Engineer: How does a small protein grip a surface that mixes greasy side chains, acidic groups and exposed backbone? That is the problem facing a 93-residue minibinder against a bacterial DUF4468 domain-containing protein.

The target is: MIHRQNLDSLIFSYVKKLLFILCFTSAINAQFDPPNIEYKGFSKIDCLGLIVSGLEEEVLLSEMEKIFFTIGQETLSKNVTLGSFTDCPLYPLSIQFVTKQNKDGTFSGTISVAVEATVESTTIEVKYPSVDRENWYYQVGFMPIIEDKIVLNNSDNTYILHETKMLMQKVLDQFALYSIEYP

The starting binder is: SRRRRLVAIAALVLRAILQLKAENGDDDDIESLIRAIAVVYYRASEEDDDDDDDEDEELAQEIIDIIKDLLENYDFSASDEKLLREILAKLES

Predicted complex (target, then binder):
Amino acid sequence: MIHRQNLDSLIFSYVKKLLFILCFTSAINAQFDPPNIEYKGFSKIDCLGLIVSGLEEEVLLSEMEKIFFTIGQETLSKNVTLGSFTDCPLYPLSIQFVTKQNKDGTFSGTISVAVEATVESTTIEVKYPSVDRENWYYQVGFMPIIEDKIVLNNSDNTYILHETKMLMQKVLDQFALYSIEYP
Amino acid sequence: SRRRRLVAIAALVLRAILQLKAENGDDDDIESLIRAIAVVYYRASEEDDDDDDDEDEELAQEIIDIIKDLLENYDFSASDEKLLREILAKLES
């Protein structure tokens, strides 16, 4: 009786430790996986705010703003307001440059264009970077709900403007389609 | 709502700081800024009593202080600096 009770208690303790390790590992992995986006409610997105990030060229920045308003007005329902990020912060239209300037003044890297949404708070935990921390930061921020990218190889400003315009057209066409398909 | 706008703003400021980290590597000051803005994001995004104007003002002020620190001490791309200054102007208005 006492031997069996001690064995059962010991097994319970080991099972409890094992379950804790498994739960902790699963929780960490789940926190770092992007949440699943349920495609619905796109017709309720009535405001897109432009974000441009990583762009050093001020002339290009001005052109990106013009492209956004021109293509957006031509492509989207009149019910969708186009604005700056501070006007429309909940669903940014993000143009992100991850580029380096080559010695000849051209650029190499990537351009991405996305419609984004904030990650819902119920799936977010704050964890600080450390030796023991990994990728916690994508738990905080925006998730692309529609995205496209291109690679730049020794590209000049004319090419960059053209390709960004094409990317933006594709993303906004998809957004307009999703507003019909996933109301 | 003002609270959801603050969440979005904090998310964007975090993106800017993470880009600094990628460019500057590990730095105790950058890590401290990441923690500060992550706390703001977490507080703004919690399921809580929504109509607390005093808390919203505290969160806005913490974001303002972080942006001012960033702009004073670091260099940003033209687009990122413009964005941070627009947010700062909006929050201070």

Analyst: It has to cover the greasy parts without leaving buried polar groups unpartnered. All structures and binding effects here are computed predictions, not measurements.

Engineer: Take S79→G in helix 4. The binder's serine hydrogen-bonds to the backbone of target V52, G54 and L55, and touches L61. Is the variant predicted to bind worse than the starting design?

Analyst: Yes, worse. Glycine keeps only the backbone-to-backbone bond with L55. Losing the hydroxyl and loosening the helix probably both cost something.

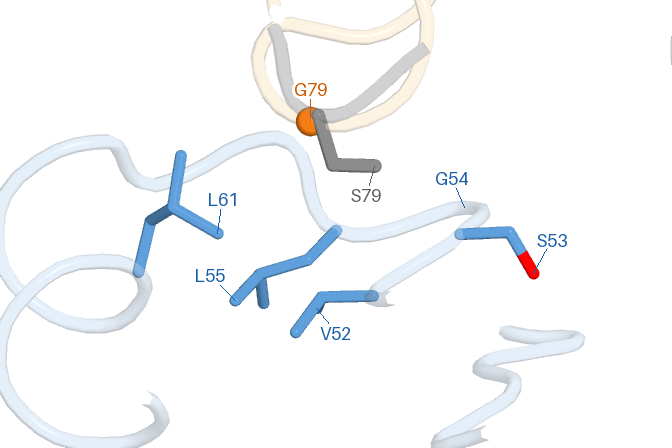
S79→G, with the old side chain gray, the new residue orange, and target V52, S53, G54, L55 and L61 blue. Only one of the repeated predictions is pictured each time, with dashes for its possible hydrogen bonds; only those that persist from model to model count as bonds in the text.

Engineer: Binder L83, in the same helix, rests against target F85. Should L83→V be considered a downgrade from the incumbent?

Analyst: Yes, a predicted downgrade. Valine touches both F85 and target I51, so the contacts alone don't explain it. Its weaker preference for helices may matter.

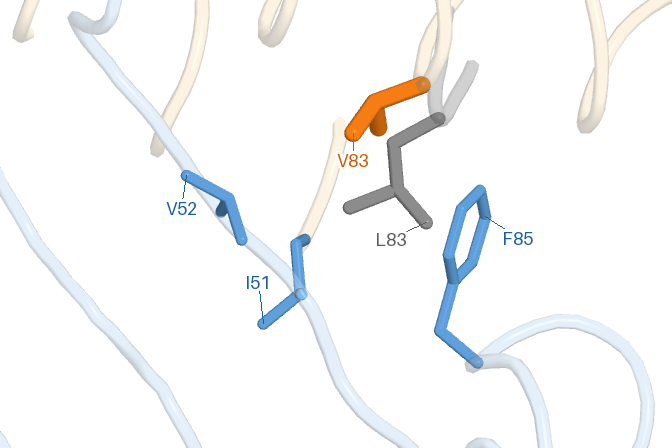
L83→V beside target I51, V52 and F85.

Engineer: S79→L puts a greasy side chain where serine bonds to the target backbone. Does binding survive intact?

Analyst: No, it is predicted to weaken sharply. No reliable bound arrangement emerges. Leucine has no hydroxyl and is probably too bulky here.

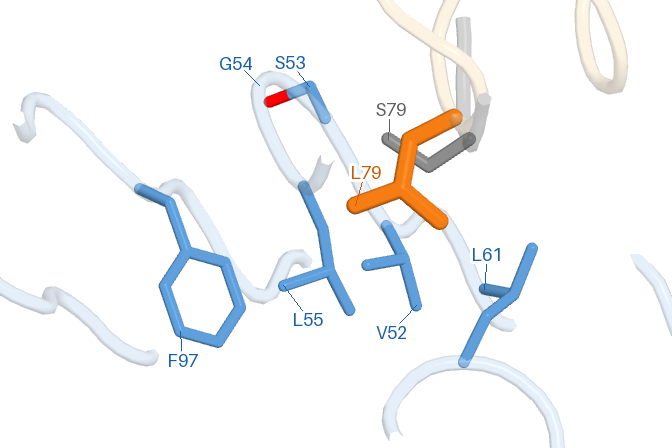
S79→L overlaid on the earlier pose, near target V52, G54, L55 and L61.

Engineer: In helix 1, binder A8 nestles against target P89 and F142. Should I expect A8→V to leave binding intact, or change it?

Analyst: Expect a change for the worse. Valine keeps P89 but loses F142, the binder shifts, and its R5 loses a hydrogen bond to target T86. The branched side chain seems to displace the helix.

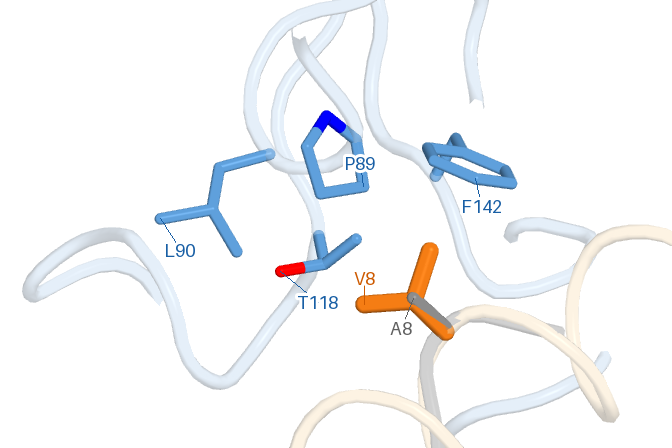
A8→V among target P89, L90, T118 and F142.

Engineer: S79→R trades the backbone-bonding serine for a long, positive side chain. Is this design worse at binding than the incumbent?

Analyst: Yes, far worse in the prediction, with no dependable placement on the target. All three replacements suggest that this position needs both small size and a hydroxyl.

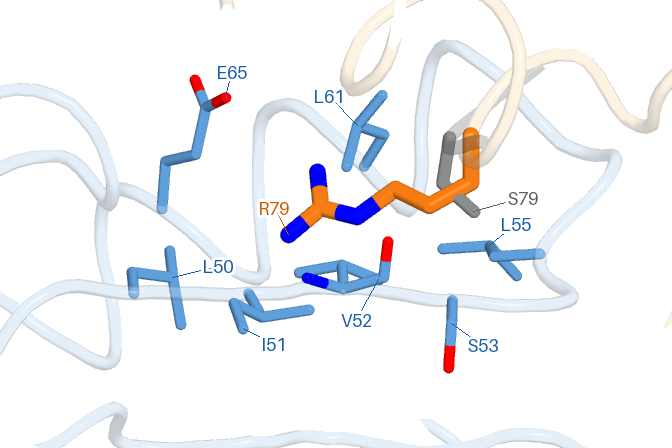
S79→R overlaid on the earlier pose, near target V52, L55, L61 and E65.

Engineer: Binder A11, in helix 1, lies against target G141 and F142. I'd like to know whether A11→Q counts as a downgrade.

Analyst: No, essentially a lateral move as modelled, so the incumbent stays. The binder sits differently, though, and glutamine makes no lasting target contact, so this doesn't show that it fits alanine's space.

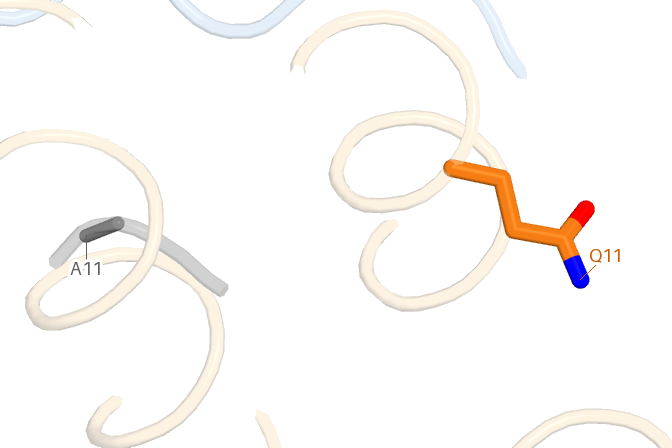
A11→Q with the old binder overlaid on the new pose, and no target residue near enough to draw.

Engineer: Binder S77, in the loop before helix 4, touches target G54 and E56. Does binding survive S77→T intact?

Analyst: Yes, predicted binding is intact, but the replacement isn't kept. The binder shifts and threonine also reaches target L55, without evident benefit.

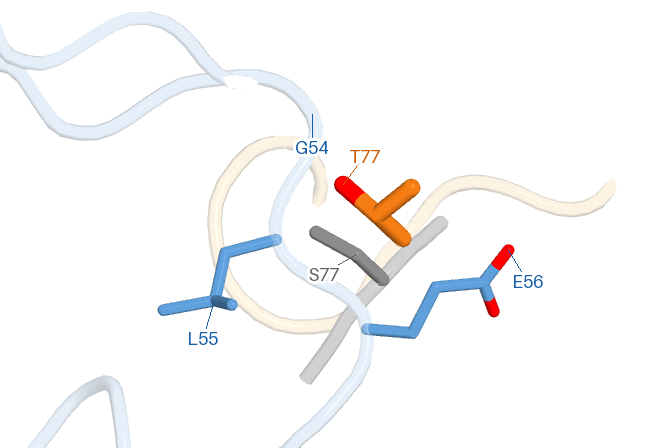
S77→T beside target G54, L55 and E56.

Engineer: A11→L enlarges the alanine facing target G141 and F142. Should I expect binding to hold or change?

Analyst: Expect it to change, much for the worse. Leucine keeps both contacts, but binder R4, A8 and L14 lose target L90, F142 and V140, respectively. Bulk that stays in the interface may prop the helix away, whereas the glutamine design finds another arrangement.

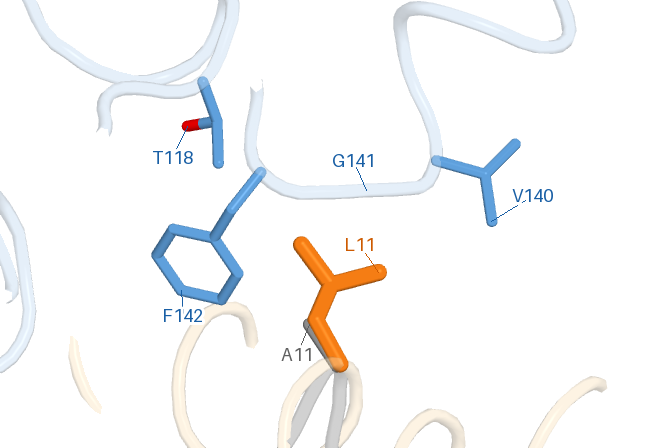
A11→L near target T118, V140, G141 and F142.

Engineer: Binder A78, in helix 4, touches target E56 and bonds backbone to backbone with target L55. Is A78→K worse at binding than the incumbent?

Analyst: No, it's predicted to be better, and becomes the incumbent. Lysine keeps both contacts, and binder S77 gains a hydrogen bond to target G54, though binder L18 loses target Y137. A positive charge plausibly suits the target's nearby E56 and E58.

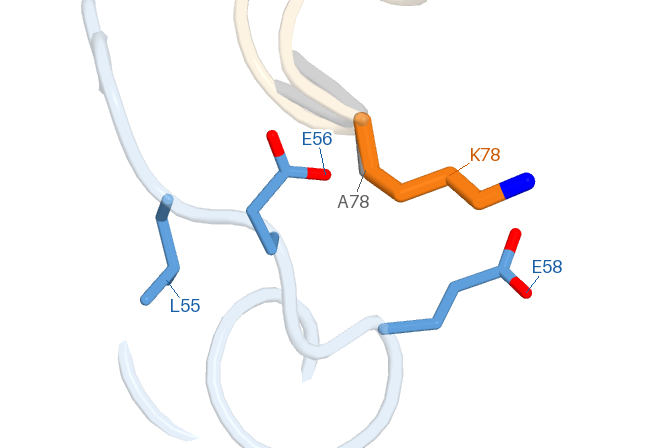
A78→K beside target L55, E56 and E58.

Engineer: With K78 carried forward, A8→Q replaces the alanine against target P89 and F142. Should we consider it a downgrade?

Analyst: Yes, a large predicted downgrade. Glutamine meets target L90 instead, and the shifted binder loses its R4 contact with L90 and its R5 bond to target T86. A long polar side chain probably fits this snug, greasy spot poorly.

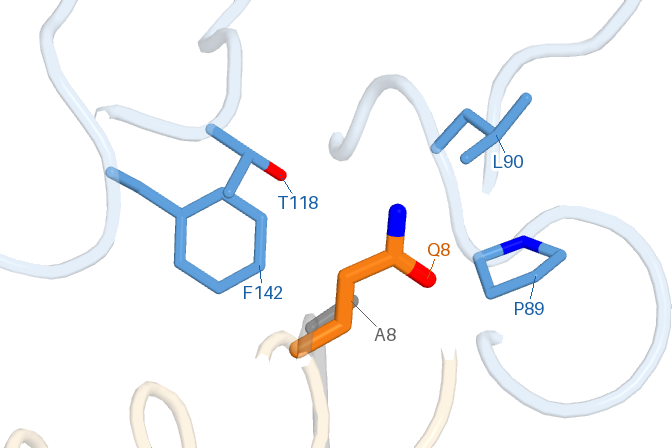
A8→Q among target P89, L90, T118 and F142.

Engineer: A8→I offers that same P89 and F142 patch a larger hydrocarbon. Does binding survive intact?

Analyst: No, modelled binding weakens. Isoleucine touches target L90 and F142, and the binder shifts. Its Q19 gains hydrogen bonds to target Q96 and F97, but its R5 loses target T86 and P89. Size looks like the shared problem at position 8.

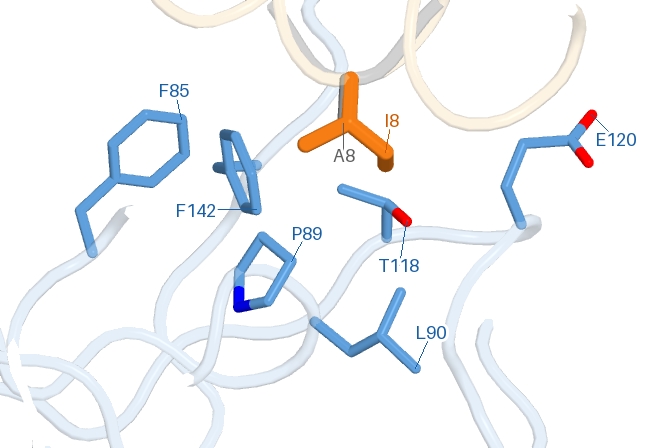
A8→I near target F85, P89, L90 and F142.

Engineer: Binder S77 now touches target G54 and hydrogen-bonds to its backbone. Should I expect S77→P to leave binding intact, or change it?

Analyst: Expect a change for the better, so P77 joins K78 in the incumbent. The binder shifts, and proline touches G54 without the hydrogen bond. Its ring may stiffen the entry to helix 4 enough to outweigh that loss.

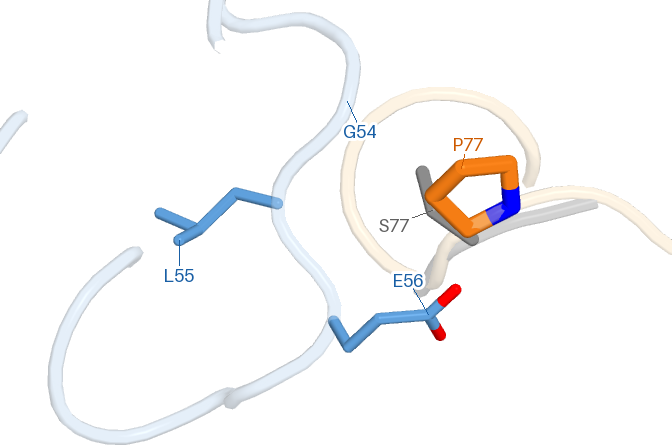
S77→P beside target G54, L55 and E56.

Engineer: Binder R5, in helix 1, bonds to the backbone of target T86 and leans on P89. Is the charge-reversed R5→D design worse at binding than the incumbent?

Analyst: No, the predictions are comparable, and R5 stays. Aspartate keeps P89 while the binder shifts and its K90 takes over the T86 bond, which may compensate.

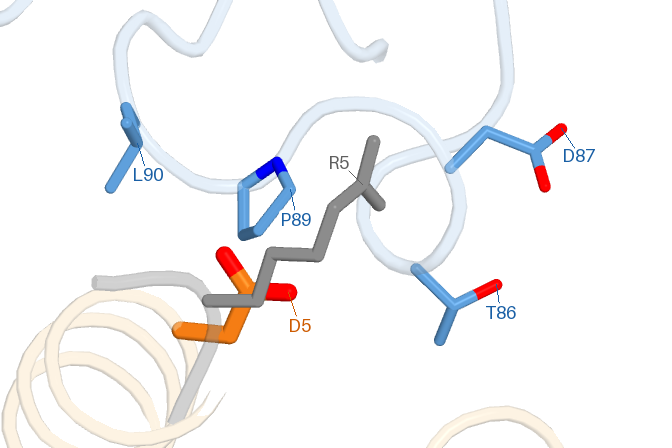
R5→D near target T86, D87, P89 and L90.

Engineer: Binder E46 sits in a loop with no persistent target contact. Would E46→Q be a downgrade?

Analyst: No, a computed sideways move, and it isn't kept. Glutamine doesn't engage the target either, so this charge probably matters little.

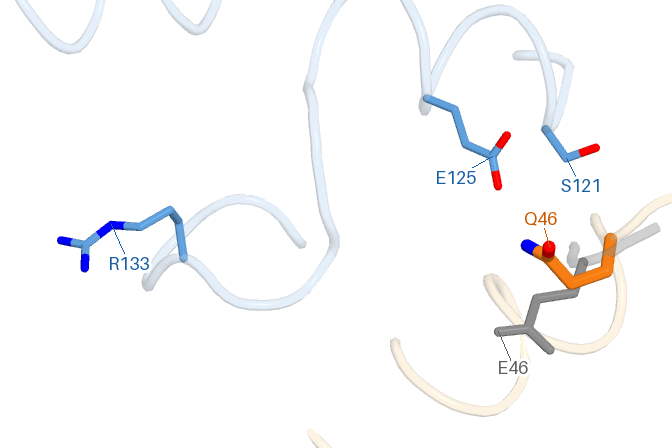
E46→Q with target S121, E125 and R133.

Engineer: Binder D80, in helix 4, touches target S53 and hydrogen-bonds to the backbone of target G54. Does binding survive D80→P intact?

Analyst: No, predicted binding weakens greatly. Proline only grazes target E56. Despite some new contacts, the shifted binder loses K78's backbone bond to target L55, P77's contact with G54 and I9's with F85. Proline lacks a backbone amide hydrogen and may distort this bonding network.

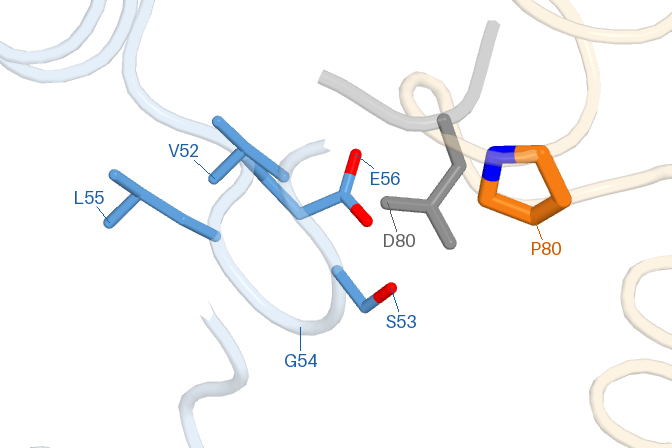
D80→P beside target V52, S53, G54, L55 and E56.

Engineer: Which design is best overall?

Analyst: A78→K + S77→P, which has a confidently modelled interface and is predicted to bind far better than the start. In this complex, binder K78 also forms a salt bridge with target E58.

Its sequence is: SRRRRLVAIAALVLRAILQLKAENGDDDDIESLIRAIAVVYYRASEEDDDDDDDEDEELAQEIIDIIKDLLENYDFPKSDEKLLREILAKLES

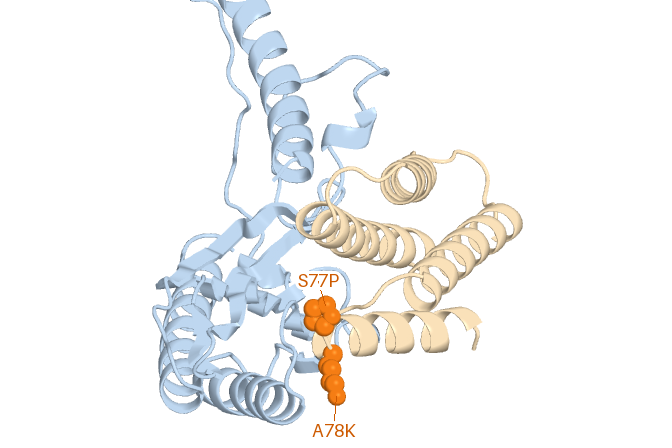
The whole final complex, with the target pale blue, the binder pale orange, and the side chains of P77 and K78 as orange spheres.

Engineer: So what does this target want from a binder?

Analyst: The predictions favor two closely fitted regions. Along target V52 to E58, they favor a binder with proline at 77, lysine at 78 near the acids, and serine at 79 and aspartate at 80 meeting the backbone. Against target P89, G141 and F142, they favor small alanines at binder positions 8 and 11.

Binder L12 and L83 cover target I51 and F85, with leucine preferred to valine at 83. Binder R15 and K82 form salt bridges with target E116 and E65, and helix 2 covers target W136, though no replacement tests those contacts.

The predictions argue against enlarging position 8, putting leucine at 11 or proline at 80, and giving up the serine at 79. An added contact alone is no sign of improvement, so check what the rest of the interface loses.